A protein surface built mostly from helices poses a mixed chemical problem. Its charged side chains need compensation if they are drawn out of water, while its aromatic and aliphatic groups need partners of matching shape. The target here, a DUF1722 domain-containing protein from Bacillales, presents such a surface, and the binder is a helical minibinder of 67 residues.

Target sequence, which may be one domain of the protein: MKERGLVEKLWREEKYHVLLHSQQYYNDIRQRLKTNISLTELEQLIHQALLLSPSTGSVINAYDHMWGYFKTLATEEEKRKAQDLKQRHVADAIPYSTLLHYLAILADKYHVSYLQQSKVLKK

Starting binder sequence: MMTERERIIDRGMRLFDENLGASASPEERAEFRRQLEEAYDKWAAEGLPVDFLPFEVFDDFAHARAQ

This is the structural model for those sequences.
Amino acid sequence: MKERGLVEKLWREEKYHVLLHSQQYYNDIRQRLKTNISLTELEQLIHQALLLSPSTGSVINAYDHMWGYFKTLATEEEKRKAQDLKQRHVADAIPYSTLLHYLAILADKYHVSYLQQSKVLKK
Amino acid sequence: MMTERERIIDRGMRLFDENLGASASPEERAEFRRQLEEAYDKWAAEGLPVDFLPFEVFDDFAHARAQ
Repeated sequence: MKERGLVEKLWREEKYHVLLHSQQYYNDIRQRLKTNISLTELEQLIHQALLLSPSTGSVINAYDHMWGYFKTLATEEEKRKAQDLKQRHVADAIPYSTLLHYLAILADKYHVSYLQQSKVLKK
Repeated sequence: MMTERERIIDRGMRLFDENLGASASPEERAEFRRQLEEAYDKWAAEGLPVDFLPFEVFDDFAHARAQ
């Protein structure tokens, strides 16, 4: 696989992990992917993004983004649970790992391979 | 034999069908295809790396549905 293929594969696997930590890095990396960014440069940008601590806002943004994959698949009970978990995290009652764990469960249940390959949802 | 455009559009539609297709309406599928085709034409005209495009269009589409 050529270097560009490795760059694209790495980004597919890391994009939601980056988004969880920083919308700004997520946007910047997407713009740089329109150029001949090297694998080393991408790895560096991802590393820098992951050094930032997720905020409540960045967590909710990433959670909502990934929830879009389930919007039309989820049962009413699953939709209520997804909203309840989000509200509890905003209230500082649960850590963001609980939200990610639920998304991982749904990705497995509904066989959403794009999310199953995302490192942010892997243990 | 498929053209580049046909290959890229096909790849995006397979990604959509594999991950959202079971519950998506025909209208949603058609809208995704339209957005993918529009983005391809724009990226190709600008000389951008179209092989990457299906993943980004799919990601943006899924995100918009969550909003």

All structures and outcomes described here are computed predictions, not laboratory measurements. Each variant is made from the baseline, the best design so far, and compared with it. The first baseline is the starting design, which cannot be placed reliably on the target.

## Variant 1: H63K

H63K, in the binder's third helix, gives a predicted gain and becomes the baseline. The binder now adopts a defined position, with its Lys63 against the target's His65. Lysine's long, flexible chain may fit beside that ring better than another histidine does, although there is no reliable starting complex for comparison.

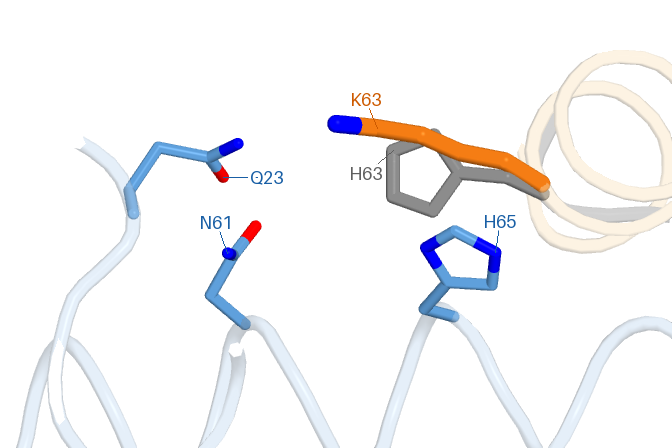
H63K is shown with the old side chain in gray, the new one in orange, and target residues Gln23, Asn61 and His65 in blue. Only one of the repeated predictions is pictured each time, with dashes for its possible hydrogen bonds; the text goes by what most predictions agree on, which may be fewer bonds.

## Variant 2: P54Y

P54Y, early in the third helix, ranks lower and is discarded. The binder's Pro54 has no persistent partner on the target, whereas tyrosine forms a hydrogen bond to the target's Glu8. That contact does not explain the loss. Proline may help to shape the start of the helix, a role that tyrosine would fill poorly.

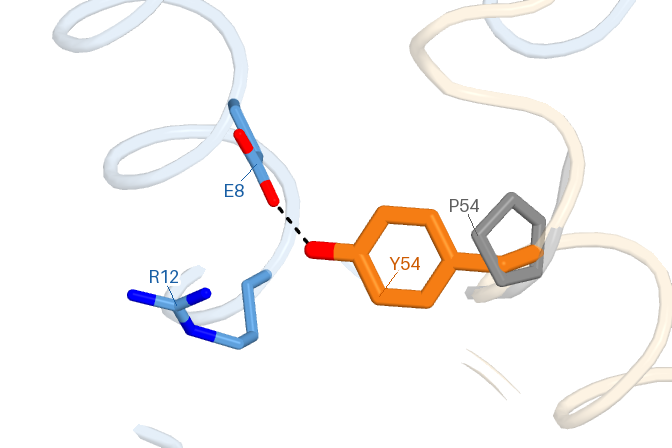
P54Y is shown with target residues Glu8 and Arg12.

## Variant 3: D51E

The loop mutation D51E brings a predicted loss, so the binder keeps Asp51. Both acids form a salt bridge with the target's Arg4, and the longer glutamate also lies against it. Binder residues Leu48 and Phe55 gain contacts with the target's Lys34 and Arg12, respectively. These additions leave the loss unexplained, and they show that more contact need not mean a better design.

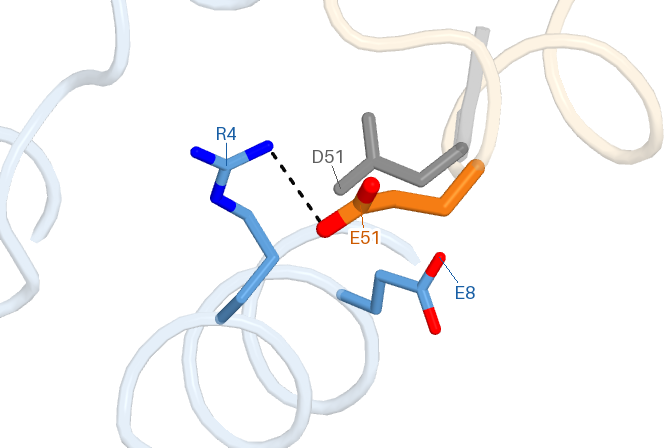
D51E appears beside target residues Arg4 and Glu8.

## Variant 4: R65L

R65L, near the end of the third helix, leaves the ranking essentially unchanged and is not adopted. The binder's Arg65 rests on the target's Gly68 and forms hydrogen bonds to that residue's backbone and to the target's Thr72. Leucine retains only a backbone hydrogen bond to the target's Lys71. The binder's Ala66 adds a backbone bond to the same lysine, while its Ser23 loses one to Thr72. The arginine's polar contacts may be worth little because water can replace them.

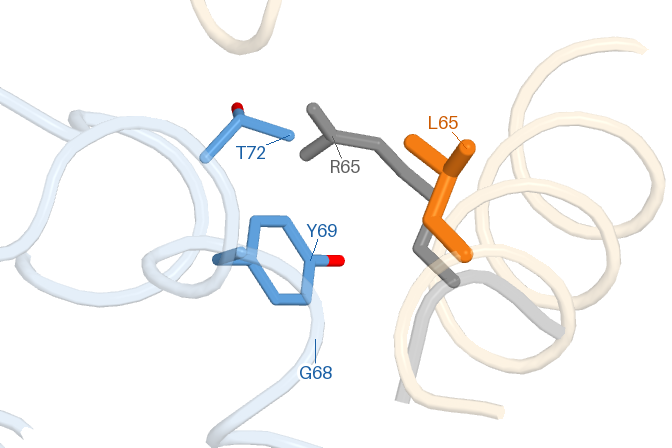
R65L is drawn with target residues Gly68, Tyr69 and Thr72.

## Variant 5: E56D

With E56D, in the third helix, the design ranks far lower, and the baseline stands. The binder's Glu56 forms salt bridges with the target's Lys15 and Arg30 and a hydrogen bond to its Trp11. It also lies along Arg30 and bonds to it through the backbone. With aspartate, no reliable complex emerges. Since the charge is the same, the likely cause is reach: a chain shorter by one methylene may be unable to engage these partners together.

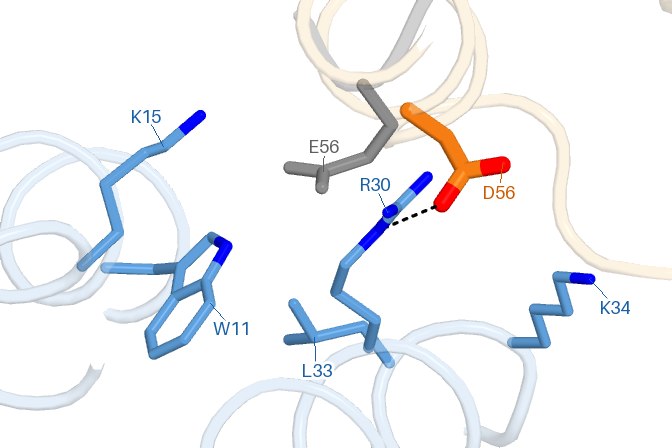
E56D is shown among target residues Trp11, Lys15, Arg30, Leu33 and Lys34.

## Variant 6: A62V

A62V, also in the third helix, produces a large predicted gain and joins H63K in the baseline. The binder's Ala62 touches the target's Tyr69, while valine covers both Tyr69 and the adjacent Gly68. Elsewhere, the binder's Leu48 meets the target's Lys34. Glycine leaves a shallow hollow on a helix surface, and valine's compact branch plausibly fills it.

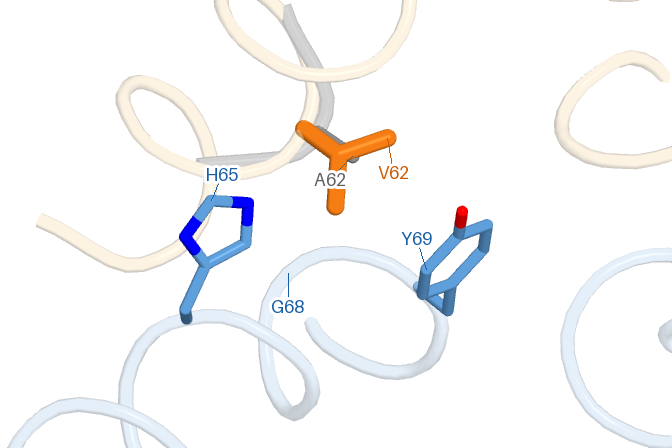
A62V appears with target residues His65, Gly68 and Tyr69.

## Variant 7: F52Y

The F52Y variant, altered at the start of the third helix, is predicted to bind more weakly and is set aside. The binder's Phe52 nestles among target residues Arg4, Val7, Glu8 and Leu33. Tyrosine leaves Arg4 and Val7, instead touching the target's Trp11 and forming a hydrogen bond to it.

Meanwhile, the binder's Glu56 loses its own bond to Trp11, its Asp51 loses the salt bridge to Arg4, and its Phe55 shifts from the target's Glu8 to Arg12. Accommodating the hydroxyl appears to disturb the surrounding network.

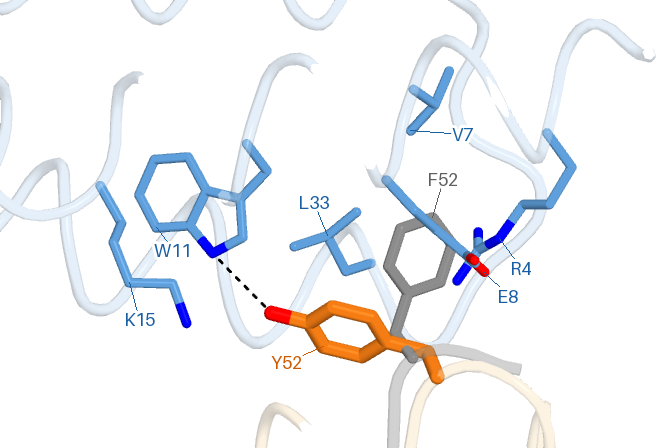
F52Y is drawn among target residues Arg4, Val7, Glu8, Trp11, Lys15 and Leu33.

## Variant 8: V62W

V62W causes a large predicted loss, and valine stays. Whereas the binder's Val62 fits against the target's Gly68 and Tyr69, the tryptophan variant has no dependable placement. The indole is probably too bulky for a point where the helices approach so closely.

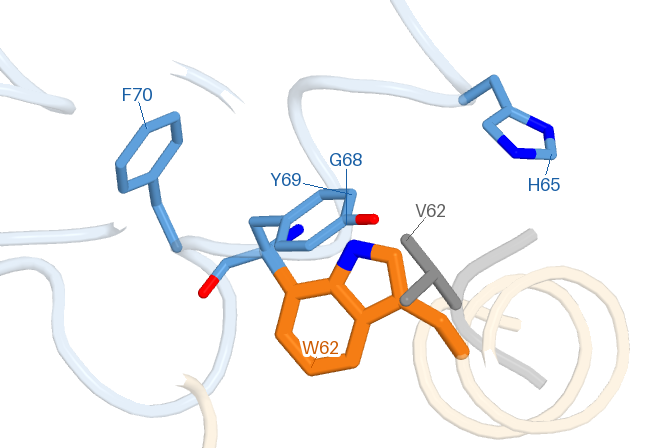
V62W is shown with target residues His65, Gly68, Tyr69 and Phe70.

## Variant 9: F52D

F52D ranks far below the baseline and is rejected. It removes the binder ring that contacts the target's Arg4, Val7, Glu8 and Leu33, and the complex becomes uncertain. A small carboxylate presumably cannot cover this nonpolar patch, would be costly to strip of water, and may be repelled by Glu8.

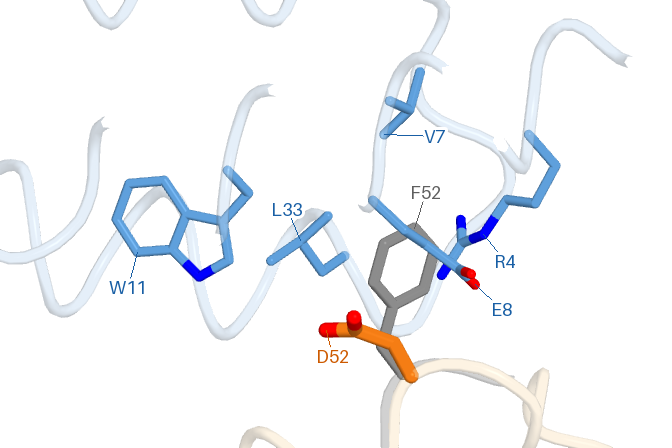
F52D appears with target residues Arg4, Val7, Glu8, Trp11 and Leu33.

## Variant 10: D51Y

D51Y ranks about level with the baseline, which is retained. Tyrosine trades the salt bridge to the target's Arg4 for close contact with its Arg4 and Glu8. The binder's Glu56 also reaches the target's Leu33, while the binder's Phe55 parts from the target's Tyr114. The salt bridge thus seems replaceable, perhaps because the ring's broad surface compensates.

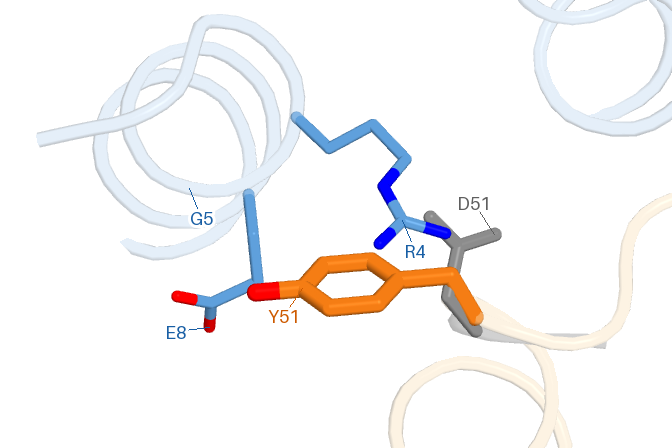
D51Y is drawn beside target residues Arg4, Gly5 and Glu8.

## Variant 11: R65Q

R65Q makes no appreciable difference to the ranking and is not carried forward. Glutamine preserves the contact with the target's Gly68 and the backbone bond to its Lys71. The arginine's hydrogen bonds to Gly68 and the target's Thr72 disappear, as does the backbone bond from the binder's Ser23 to Thr72. Together with R65L, this suggests that those bonds contribute little net stability.

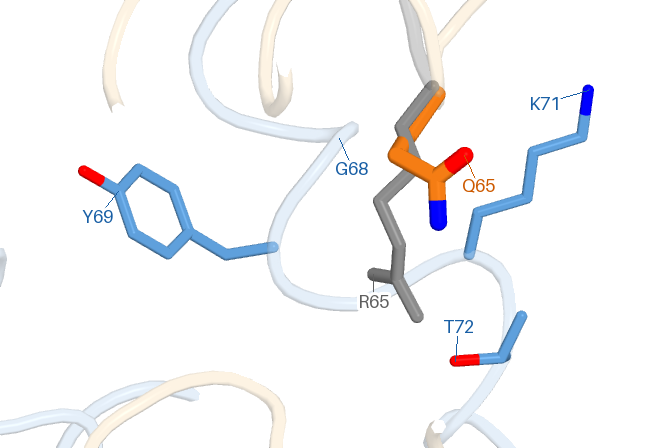
R65Q is shown with target residues Gly68, Tyr69, Lys71 and Thr72.

## Variant 12: F58S

A design carrying F58S, midway along the third helix, is predicted to bind far more weakly and is dropped. The binder's Phe58 lies against the target's Tyr69 and Tyr114, but serine makes no lasting contact. The binder's Asn19 also loses its contact with the target's Val112 and its bond to the neighbouring Ser113 backbone, and the binder's Glu56 loses its bridge to the target's Lys15. The ring seems both to bury the tyrosines and to steady other parts of the interface.

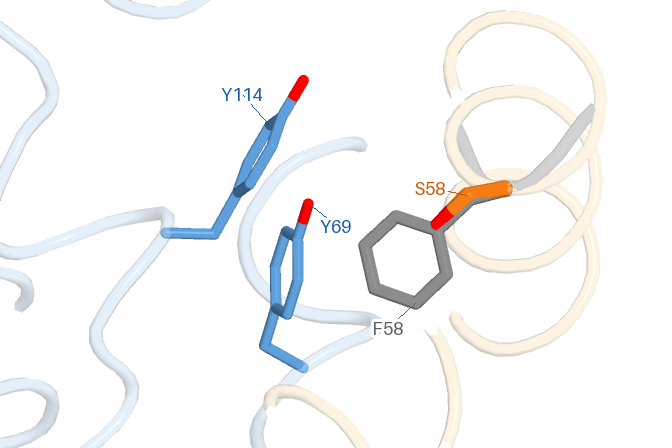
F58S appears beside target residues Tyr69 and Tyr114.

## Variant 13: V62M

V62M ranks far lower, leaving the baseline as it is. Methionine still touches the target's Gly68 and Tyr69, but binder residues Asn19, Ser23 and Arg65 lose their packing against target residues Val112, Thr72 and Gly68, respectively. The longer side chain may act as a wedge, holding its own contacts while lifting others away. That reading also fits V62W.

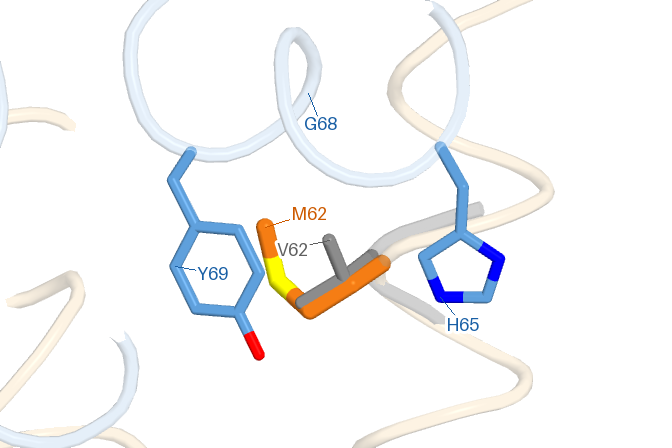
V62M is drawn with target residues His65, Gly68 and Tyr69.

## Variant 14: F58V

F58V gives a predicted loss, so the binder retains Phe58. Valine only grazes the target's Tyr69 and misses its Tyr114. Binder residues Leu15 and Arg65 lose packing against the target's Tyr114 and Gly68, and the binder's Ser23 loses its backbone bond to the target's Thr72.

The binder's Phe55 and Val62 gain contacts with the target's Arg12 and His65, but the binder's Arg11 comes close to the like charge of Arg12. The loss is milder than with serine, suggesting that nonpolar character helps but cannot replace the ring's reach.

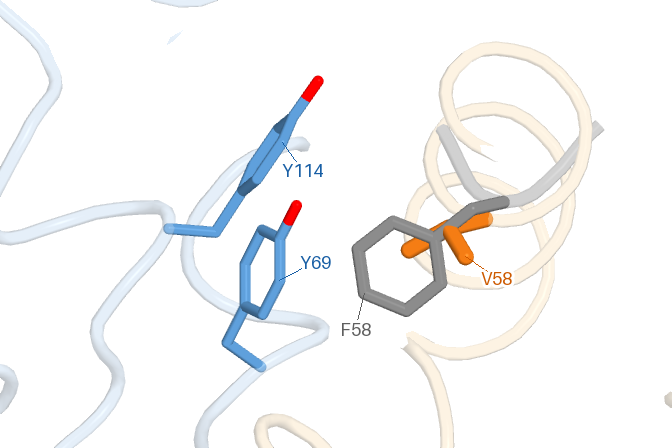
F58V is shown with target residues Tyr69 and Tyr114.

## Variant 15: P49V

With P49V, in the loop before the third helix, the binder is predicted to bind more tightly, and the mutation enters the baseline. The binder's Pro49 touches only the target's Lys34. Valine extends that contact to the target's Thr35 and Asn36 and forms a hydrogen bond between its own backbone and that of Lys34. The binder's Asp51 also settles against the target's Arg4. Proline lacks an amide hydrogen and restricts the chain, so replacing it plausibly lets the backbones pair.

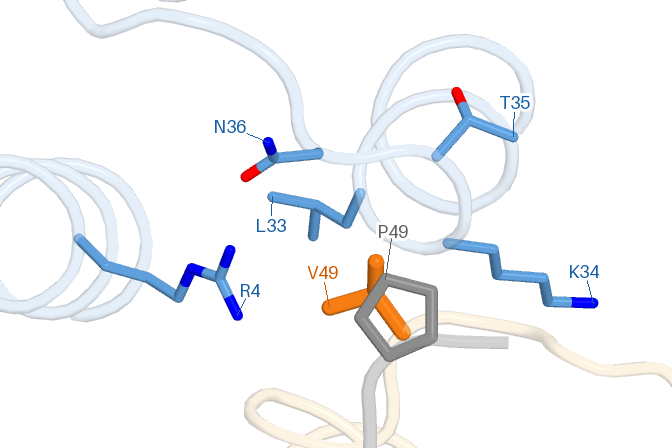
P49V appears with target residues Arg4, Leu33, Lys34, Thr35 and Asn36.

## Variant 16: W43R

W43R, in the second helix, brings a large predicted loss and is not kept. The binder's Trp43 rests against the target's Lys34, and with arginine the binder can no longer be positioned with confidence. An aromatic face suits lysine's hydrocarbon chain and positive tip, whereas arginine probably repels it. Removing tryptophan may also weaken the binder's own fold.

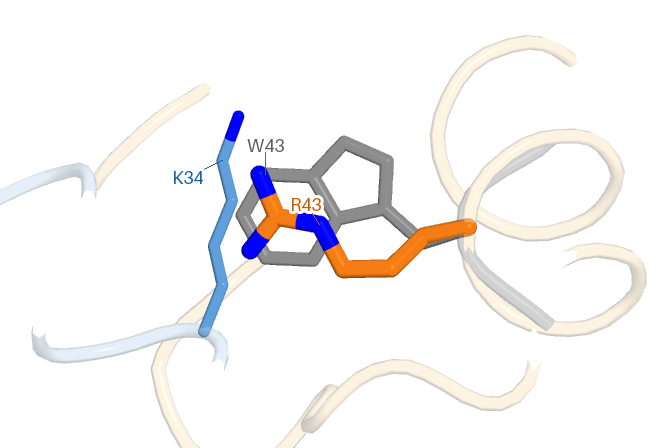
W43R is laid onto the earlier design's pose, beside target residue Lys34.

## The final design

The best design is H63K+A62V+P49V, which ranks far higher than the start and has a confidently predicted interface.

Final binder sequence: MMTERERIIDRGMRLFDENLGASASPEERAEFRRQLEEAYDKWAAEGLVVDFLPFEVFDDFVKARAQ

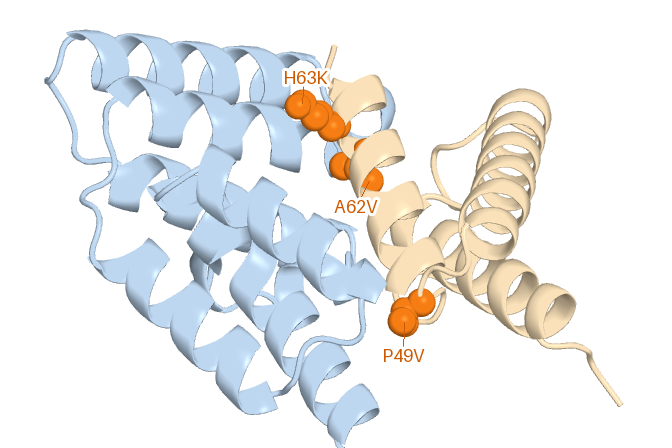
The whole final complex is shown with the target in pale blue, the binder in pale orange, and the side chains changed by H63K+A62V+P49V as orange spheres.

Against this target, the predictions favor an interface carried mainly by the binder's third helix. Phenylalanine suits binder position 52, beside the target's Val7 and Leu33, and position 58, across its Tyr69 and Tyr114. Binder position 56 calls for glutamate's reach toward the target's Trp11, Lys15 and Arg30. At position 62, facing the target's Gly68, valine is the best size tried, and at position 63 lysine is preferred to histidine. Around the target's Lys34, the favored binder residues are tryptophan at 43 and valine at 49, whose backbone is free to form a hydrogen bond. The binder's Asn19, Asp59 and Asp60 add modelled polar contacts, though no variant tests them.

Binder position 65 tolerates leucine or glutamine, and position 51 accepts tyrosine but fares worse with glutamate. The predictions disfavor a hydroxyl or negative charge at binder position 52, tyrosine at 54, a shorter acid at 56, a small side chain at 58, a long or bulky one at 62, and a positive charge at 43.